User: The target is an integrase arm-type DNA-binding domain-containing protein from Vibrio.

Target sequence: MAKRITDATIKALEIRDKEYTFTVDENLQLRLRPKRSSKGKGTKAWQFKYRHPVTRKITKISMGTYPSLRLAAAKLEAAEYRKQMAEAYRSKTFQRK

Starting antibody Fv, numbered sequentially along each chain: VH: EVKLEESGGGLVQPGGSMKLSCVASGINFKFYFMSWVRQSPEKGLEWVAEINPPTPSSATHYAASVKGRFTISRDDSKSSVYLQMNNLRPEDTGIYYCTTRFIPDPSIEYWGQGTSLTVSS VL: DIVLTQSPASLAVSLGQRATISCRASESLSDDDTDFLNWFQQRPGQPPKLLIYAGDSLQSGVPARFSGSGSGTDFSLNIHPMEEDDTAMYFCQQDDDLPYTFGGGTKLEIK

Predicted complex (target, then binder):
């Protein structure tokens, strides 16, 4: 059971030496990446991840980075993509009938 | 049938501007991510820009080489995507393709035939 | 940016033989059991055409003699048996993270 996640939770997530992911909501993850150069900074990149129910392959949408895109806005975008994924899958199945 | 048709390419001097257009037919345009990919003999294929569907927002993304000079936009009532290119450089020369992707099904991807841009003095 | 390095840059293969094209990524393109690496074919005068998506999934309408393999940072496109119509440029492309990037291309021709 996931704890309640807030913007403060996202802000506090640590950039580590190795990339890791943090699941925020259904289909919504934050990808925490170390810097790529000595002068770069790590990033907290939002990704929407959807597993196709038939092929089992994952589709990803890059959604920008925290804090330019904050938690509430990221959740709204993810909810919209979730609706679009459901509609697209239903349309393909429905058209065969 | 799905068709993507680019237009607006041509010859332009360094420092000049050009606007490319791409008209899509045969898809429900407002659900598609629209992109520009360019190709030159020297650099091969290079992703240039992408614009998200209008809902929740038409977020835009750019390659570092064009950020600040190029602007991608879309007009969903005309099923069209545009690329405004300012301060053009010789290295921007190439064929510009309009492409789509449909995230729910990664096998759905369409490409136009391309429009040629030459930046030369 | 994720750098994709293709090898070889040029390859000549006899009819009926196997052509193998490699693509190496500067960082892993694998997430769970999915590889975010695509292969494109481009014949002269035509736009690129998707052959393989998600590392090893064959696009509809593409002959079964094309296959993709690999994981993580190392990927290969195999063509077996080689046919005359396969003379083209081949590109790998990653769609793991923005900006999406392409390999430098491999020119494949009949020996």
């Amino acid at each position: 059971m996931a704890k309640r996640i807030t913007d403060a939770t996202i802000k506090a997530l640590e950039i580590r030496d190795k990339e890791y992911t943090f699941t925020v909501d259904e289909n919504l993850q934050l990808r925490l990446r170390p810097k790529r150069s000595s002068k770069g900074k790590g990033t907290k990149a939002w990704q929407f991840k959807y597993r196709h129910p038939v092929t089992r392959k994952i589709t990803k949408i890059s959604m920008g980075t925290y804090p330019s895109l904050r938690l509430a806005a990221a959740k709204l975008e993810a909810a919209e993509y979730r609706k679009q994924m459901a509609e697209a899958y239903r349309s393909k199945t429905f058209q065969r009938k | 049938e799905v068709k993507l048709e680019e237009s607006g390419g041509g010859l332009v001097q360094p420092g000049g501007s050009m606007k490319l257009s791409c008209v899509a037919s045969g898809i429900n345009f407002k659900f598609y991510f629209m992109s520009w990919v360019r190709q030159s003999p020297e650099k091969g294929l290079e992703w240039v820009a992408e614009i998200n569907p209008p809902t929740p927002s038409s977020a835009t993304h750019y390659a570092a080489s064009v950020k600040g000079r190029f602007t991608i936009s879309r007009d969903d009532s005309k099923s069209s995507v545009y690329l405004q290119m300012n301060n053009l450089r010789p290295e921007d020369t190439g064929i510009y393709y309009c492409t789509t992707r449909f995230i729910p099904d990664p096998s759905i991807e369409y490409w136009g035939q391309g429009t040629s841009l030459t930046v030369s003095s | 940016d994720i750098v994709l390095t293709q090898s070889p840059a040029s390859l000549a293969v006899s009819l009926g033989q196997r052509a193998t094209i490699s693509c190496r990524a500067s960082e892993s393109l694998s997430d769970d059991d999915t590889d975010f690496l695509n292969w494109f074919q481009q014949r002269p005068g035509q736009p690129p055409k998707l052959l393989i998506y998600a590392g090893d999934s064959l696009q509809s309408g593409v002959p079964a003699r094309f296959s993709g393999s690999g994981s993580g940072t190392d990927f290969s496109l195999n063509i077996h048996p080689m046919e005359e119509d396969d003379t083209a440029m081949y590109f790998c492309q990653q769609d793991d993270d923005l900006p999406y990037t392409f390999g430098g291309g491999t020119k494949l021709e009949i020996k």

Reply: Every structure and binding outcome here comes from computation, and none from measurement.

User: The first mutant combines L:D32S and L:F36A in CDR-L1. L:Asp32 forms salt bridges with target Lys49 and Arg51 and touches Ile58, while L:Phe36 lies against Ile58, Thr59 and Lys60. What happens?

Reply: Predicted affinity decreases, so the starting design remains the incumbent, the best so far. Neither small replacement holds a steady contact, and the pose shifts. Losing charge pairing, aromatic packing or both probably explains the drop.

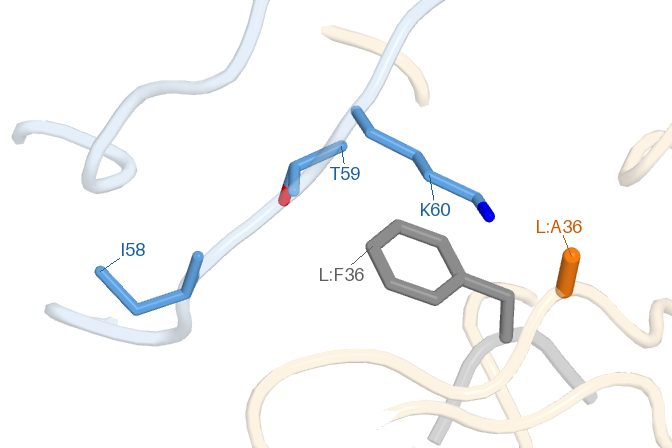
L:F36A beside target Ile58, Thr59 and Lys60, with the old side chain gray, the new one orange and target residues blue. In every panel, a dashed line is a polar contact in that particular model; a bond that most other predictions lack is treated as absent in the text.

User: What about H:F31Y with H:S58G? H:Phe31 in CDR-H1 rests on target Gln84, and H:Ser58 in CDR-H2 has no stable contact.

Reply: The calculation favors the pair, which becomes the incumbent. Neither new residue steadily touches the target, though H:Asn52 gains a hydrogen bond to the backbone of target Ser62. The benefit may be indirect, perhaps through loop shape, and cannot be assigned to either substitution.

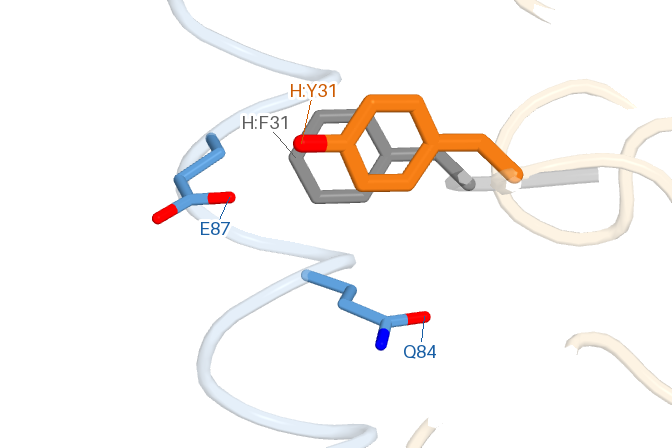
H:F31Y near target Gln84 and Glu87.

User: Next are H:F102M and H:I103F in CDR-H3. H:Phe102 contacts target Ala88 and Phe94. H:Ile103 touches Thr59 and Ile61, and its backbone hydrogen-bonds to Tyr50.

Reply: Predicted affinity increases, and both are carried forward. The pose shifts, with H:Met102 retaining Phe94 and H:Phe103 settling among target Phe48, Tyr50, Ile61, Tyr81, Gln84 and Met85. A ring plausibly fills this largely hydrophobic pocket better than isoleucine, although the methionine may also contribute.

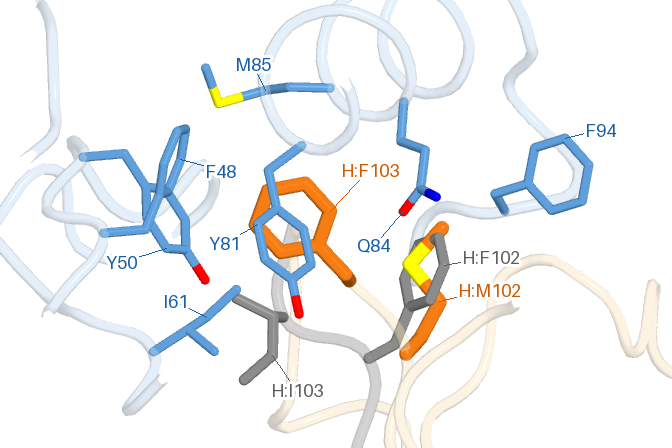
H:F102M and H:I103F with target Phe48, Tyr50, Ile61, Tyr81, Gln84, Met85 and Phe94.

User: How do H:N28T and L:L98F fare? H:Asn28 in CDR-H1 has no regular partner, and L:Leu98 in CDR-L3 sits against target Ser62.

Reply: Predicted affinity is about the same, and the incumbent stays. H:Thr28 finds no partner either, and L:Phe98 still meets Ser62. A small polar residue probably offers the ring little extra surface to bury.

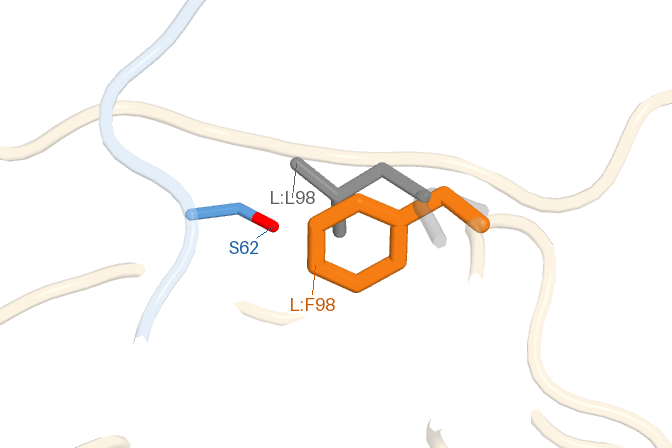
L:L98F beside target Ser62.

User: And L:D31L with L:L58M? L:Asp31 pairs with target Lys49 and Lys60, while L:Leu58 in CDR-L2 makes no lasting contact.

Reply: These are predicted to be tolerated, without displacing the incumbent. L:Leu31 lies against target Ile58 and Lys60, and L:Met58 stays unengaged. Nonpolar packing may compensate for the missing salt bridges.

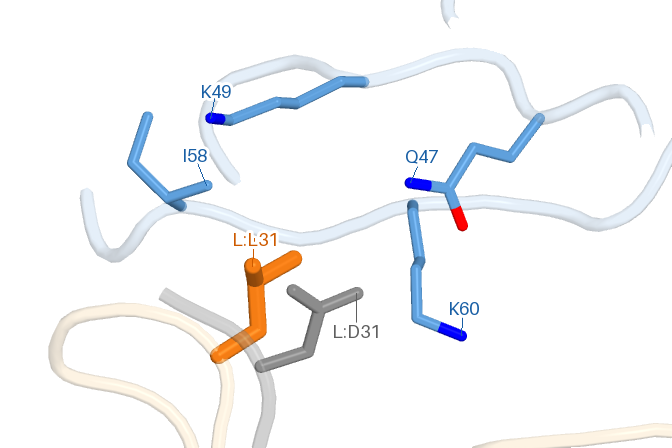
L:D31L with target Gln47, Lys49, Ile58 and Lys60.

User: What does H:F33L do alone? This CDR-H1 phenylalanine touches target Ile61 and Tyr81.

Reply: It is predicted to be advantageous and joins the incumbent. H:Leu33 keeps Ile61 but gives up Tyr81. Meanwhile, H:Asn52 reaches Ile61, and H:Thr55 gains packing on target Glu80 and a backbone hydrogen bond to Gln84. The smaller side chain may let neighboring CDR-H2 settle closer to the target.

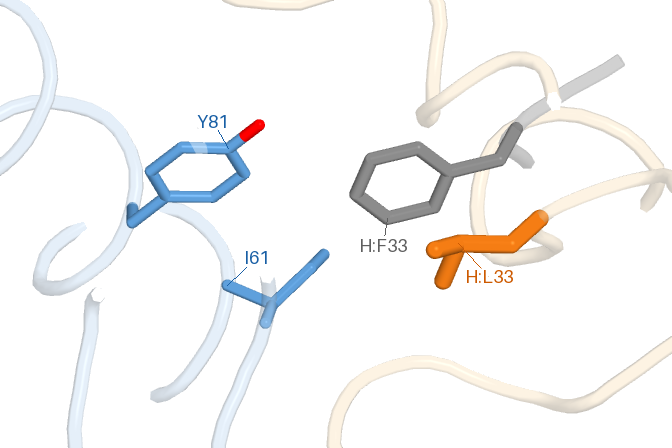
H:F33L beside target Ile61 and Tyr81.

User: Consider H:D105Q with L:L98Y. H:Asp105 in CDR-H3 hydrogen-bonds to target His52 and lies against Pro53 and Phe94. L:Leu98 only grazes Arg33 and Ser62.

Reply: Predicted affinity decreases sharply, and the pair is dropped. H:Gln105 hydrogen-bonds to His52 and Arg96 but loses the Pro53 and Phe94 packing, and H:Met102 also leaves Phe94. L:Tyr98 rests on Ser62. Since phenylalanine was tolerated at L:98, suspicion falls on removing the H:105 acid, but the tyrosine hydroxyl cannot be excluded.

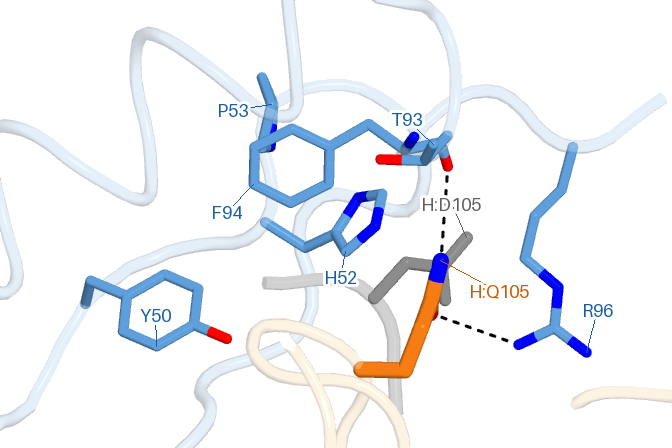
H:D105Q with target Tyr50, His52, Pro53, Thr93, Phe94 and Arg96.

User: What of H:Y31W and L:D96G? H:Tyr31 now touches target Ala88. L:Asp96 in CDR-L3 makes salt bridges and backbone hydrogen bonds with Arg31 and Lys60.

Reply: The calculation sees little difference, so neither is kept. H:Trp31 spreads across target Gln84, Glu87 and Ala88, while L:Gly96 retains only the backbone bond to Arg31. Extra packing could offset the lost charge pairing, or both changes could be minor.

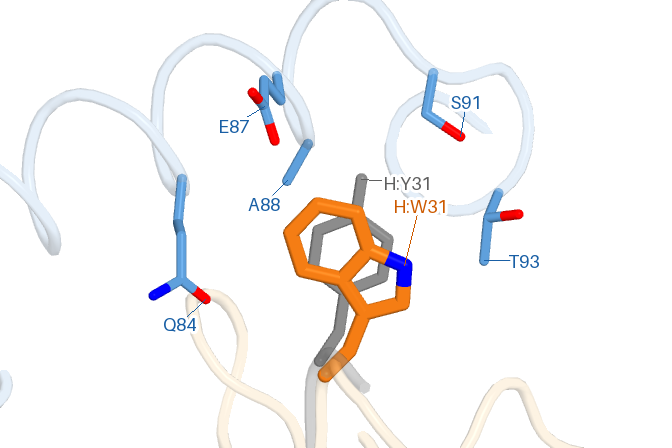
H:Y31W with target Gln84, Glu87, Ala88, Ser91 and Thr93.

User: Now take H:Y31N with H:P104L. H:Tyr31 contacts target Ala88, as does H:Pro104 in CDR-H3, which also touches Met85 and Tyr50 and has a backbone hydrogen bond to the latter.

Reply: This mutant is disfavored by the calculation and set aside. H:Asn31 has no steady contact. H:Leu104 keeps its hold on Tyr50 and Met85 and adds target Phe48, Ile61 and Phe94, but H:Leu33 loses Ile61 and H:Asn52 loses its hydrogen bond to Tyr81. The leucine may crowd the pocket or loosen a loop that proline stiffened, and losing the H:31 ring may also matter.

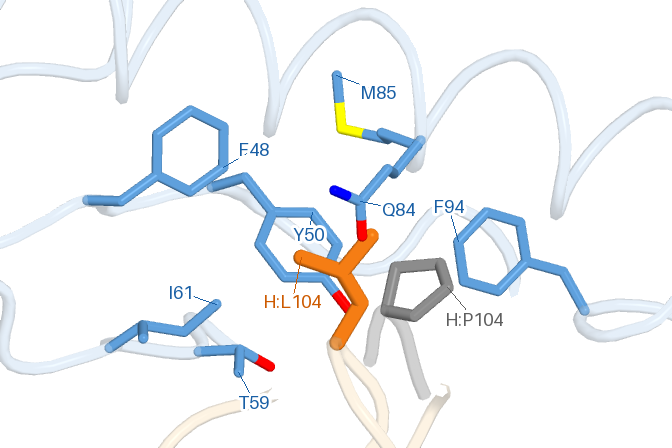
H:P104L with target Phe48, Tyr50, Thr59, Ile61, Gln84, Met85 and Phe94.

User: What happens with L:T34D? This CDR-L1 threonine lies against target Lys57 and Ile58 and hydrogen-bonds to the Ile58 backbone.

Reply: Predicted affinity holds level, leaving the incumbent in place. L:Asp34 preserves those contacts and forms a salt bridge with target Arg51, but L:Asp33 loses its own bridge to that arginine. The new acid seems merely to take over its neighbor's partner.

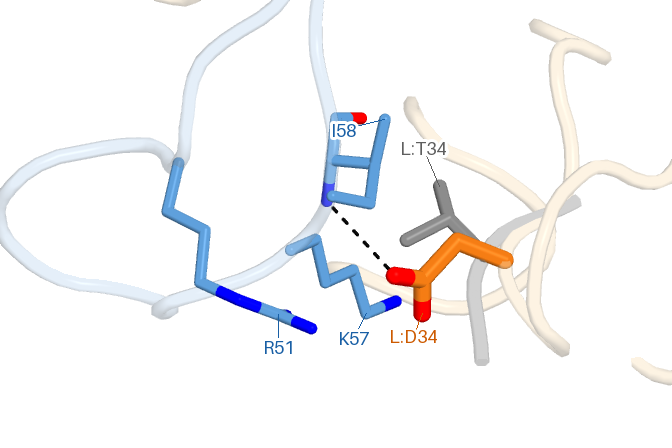
L:T34D with target Arg51, Lys57 and Ile58.

User: Suppose L:T34D comes with H:N28T. L:Thr34 starts from the same contacts, and H:Asn28 now brushes target Thr93.

Reply: The pair is predicted to be neutral and is not adopted. H:Thr28 remains peripheral, and L:Asp34 keeps the Lys57 and Ile58 contacts. This time neither it nor L:Asp33 bridges to Arg51, suggesting that this pairing contributes little.

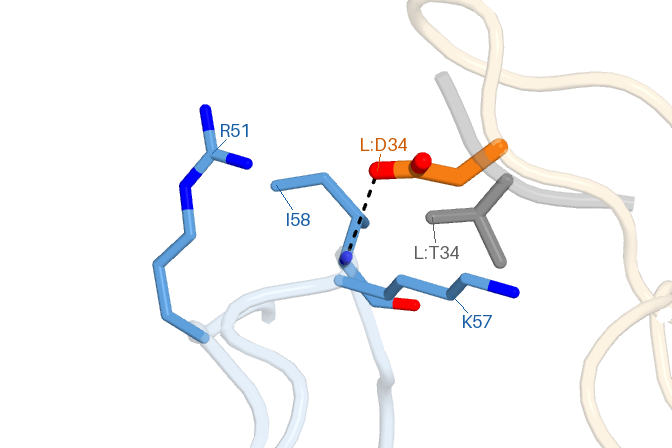
L:T34D, from the combined mutant, near target Arg51, Lys57 and Ile58.

User: How about H:T55I in CDR-H2? H:Thr55 rests on target Glu80 and makes a backbone hydrogen bond with Gln84.

Reply: It is tolerated in the calculation, with no gain over the incumbent. H:Ile55 maintains both interactions, so the threonine hydroxyl appears dispensable.

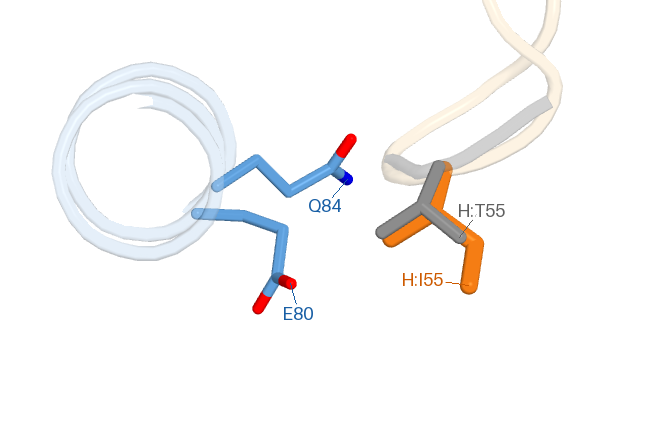
H:T55I beside target Glu80 and Gln84.

User: Next come H:N28H and H:D105E. H:Asn28 skims target Thr93, and H:Asp105 engages His52, Pro53 and Phe94.

Reply: Predicted affinity barely moves, and the incumbent stands. H:His28 settles against Thr93, while H:Glu105 keeps the His52 hydrogen bond and Phe94 packing. Glutamate is close to glutamine in size, so the contrast with the earlier mutant hints that charge matters here, though the accompanying substitutions differ.

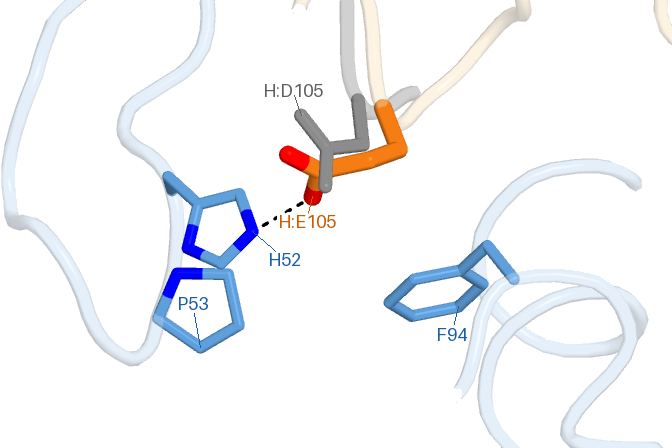
H:D105E with target His52, Pro53 and Phe94.

User: And H:S107Q with L:D96E? H:Ser107 in CDR-H3 just reaches target His52, and L:Asp96 pairs with Arg31 and Lys60.

Reply: The calculation has no clear preference, so the incumbent remains. H:Gln107 only brushes target His52 and Thr55. L:Glu96 keeps both salt bridges but approaches target Glu19, so its extra length seems to buy nothing.

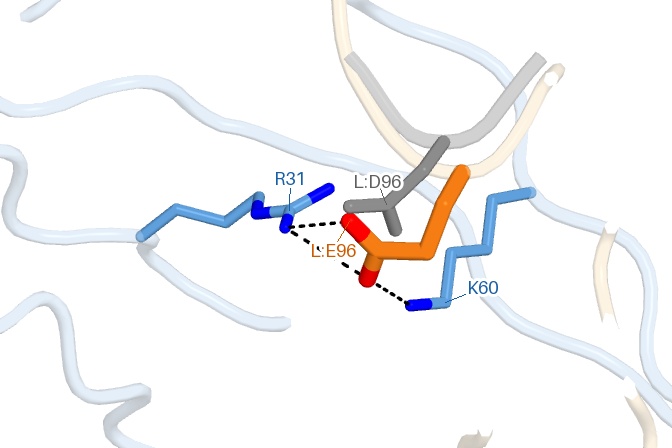
L:D96E beside target Arg31 and Lys60.

User: What about L:D97E? L:Asp97 in CDR-L3 forms salt bridges with target Arg31, Arg33 and Arg36, close to the similarly charged Glu19.

Reply: Predicted affinity is essentially unchanged, and aspartate is retained. L:Glu97 keeps those bridges and remains near Glu19. The flexible arginines can probably accommodate either acid.

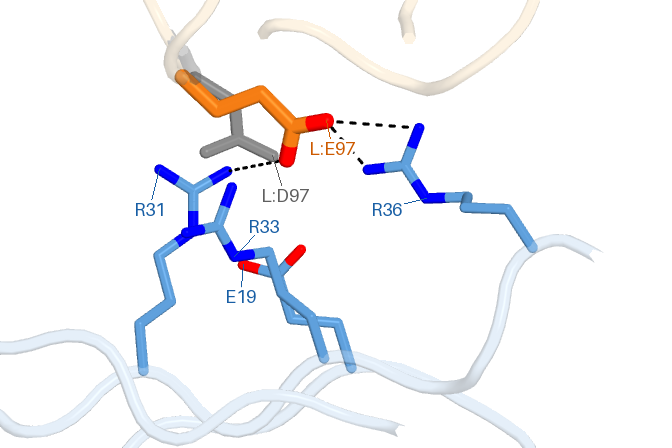
L:D97E with target Glu19, Arg31, Arg33 and Arg36.

User: How do H:D105S and H:Y110I compare? H:Asp105 contacts target His52, Pro53 and Phe94, while H:Tyr110, at the end of CDR-H3, grazes Arg96.

Reply: They are predicted to be damaging and are discarded. H:Ser105 makes only glancing contact with target Tyr50, His52 and Thr59, and H:Ile110 has no steady partner. As in the glutamine mutant, H:Met102 loses Phe94. The acid may help position this loop, though the effect of H:Y110I is not separated out.

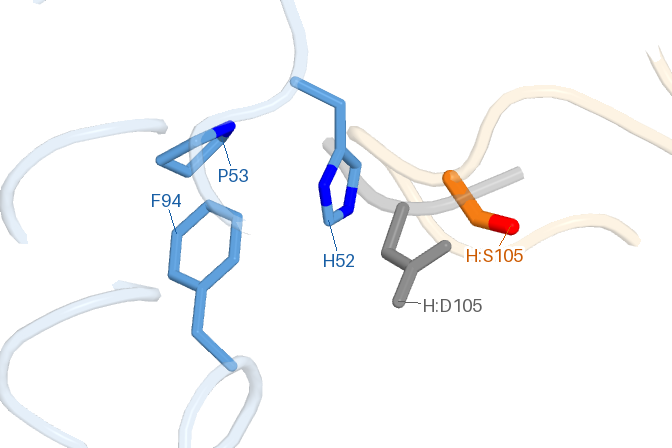
H:D105S near target His52, Pro53 and Phe94.

User: What follows from H:Y110S with L:D33L? H:Tyr110 lightly touches target Arg96, and L:Asp33 in CDR-L1 bridges to Arg51.

Reply: The calculation rates this about equal to the incumbent, which stays. Neither replacement holds a contact, so the tyrosine and the Arg51 bridge both look expendable. That points further toward H:105 as the cause of the preceding predicted loss.

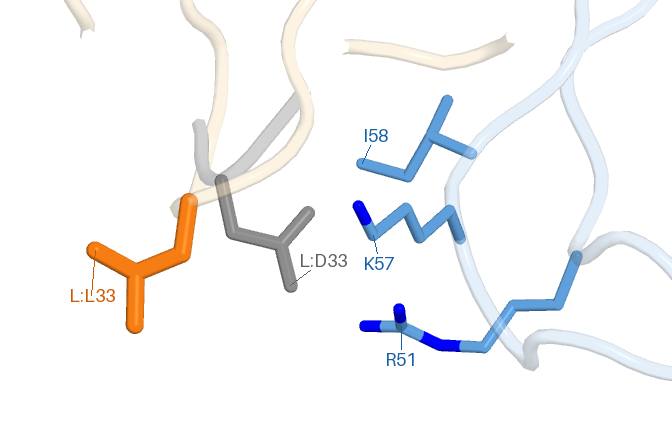
L:D33L near target Arg51, Lys57 and Ile58.

User: And H:Y32F? This CDR-H1 tyrosine makes no consistent contact with the target.

Reply: Predicted affinity stays much the same, so the substitution is not kept. H:Phe32 makes no consistent contact either, and the hydroxyl probably has little role in recognition.

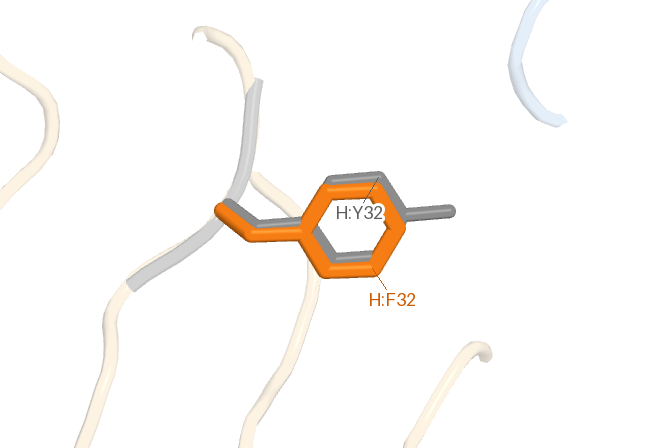
H:Y32F, with no target residue close enough to draw.

User: Which design is best overall?

Reply: It carries H:F31Y, H:F33L, H:S58G, H:F102M and H:I103F, with the original light chain. Its predicted affinity is far higher than the starting design's, and its interface is modelled with confidence.

Final sequence: VH: EVKLEESGGGLVQPGGSMKLSCVASGINFKYYLMSWVRQSPEKGLEWVAEINPPTPSGATHYAASVKGRFTISRDDSKSSVYLQMNNLRPEDTGIYYCTTRMFPDPSIEYWGQGTSLTVSS VL: DIVLTQSPASLAVSLGQRATISCRASESLSDDDTDFLNWFQQRPGQPPKLLIYAGDSLQSGVPARFSGSGSGTDFSLNIHPMEEDDTAMYFCQQDDDLPYTFGGGTKLEIK

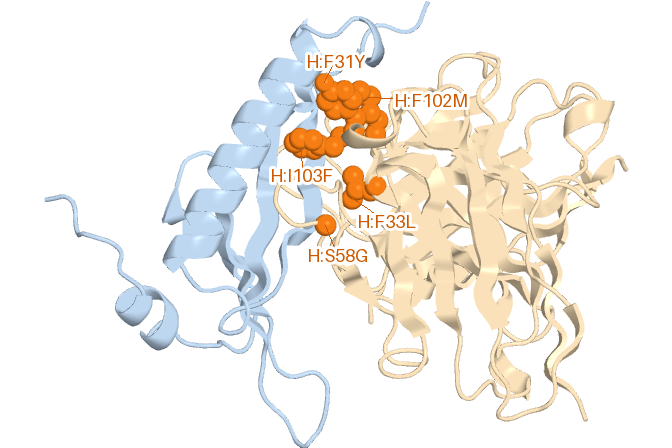
The whole final complex, with the target pale blue, the binder pale orange and side chains that differ from the start as orange spheres.

User: What does this target want from a binder?

Reply: The predictions favor a hydrophobic CDR-H3 core, with an aromatic H:103 among target Phe48, Tyr50, Tyr81 and Met85, methionine at H:102 against Phe94, and proline at H:104. They also favor an acid at H:105 by target His52, leucine over phenylalanine at H:33 against Ile61, and possibly an aromatic at H:31. Of these preferences, only the leucine is shown by a lone substitution.

On the light chain, the modelled interface sets L:Phe36 against target Ile58, Thr59 and Lys60, with acidic loops facing the nearby lysines and arginines. Aspartate or glutamate serves at L:96 and L:97, and the acids at L:31, L:33 and L:96 each appear replaceable.

The predictions argue against stripping L:Asp32 and L:Phe36 together, neutralizing H:105, or combining leucine at H:104 with asparagine at H:31. Added acid or bulk at the edges brings no predicted gain, so the fit of the heavy chain around the hydrophobic pocket appears to be the better place to look for one.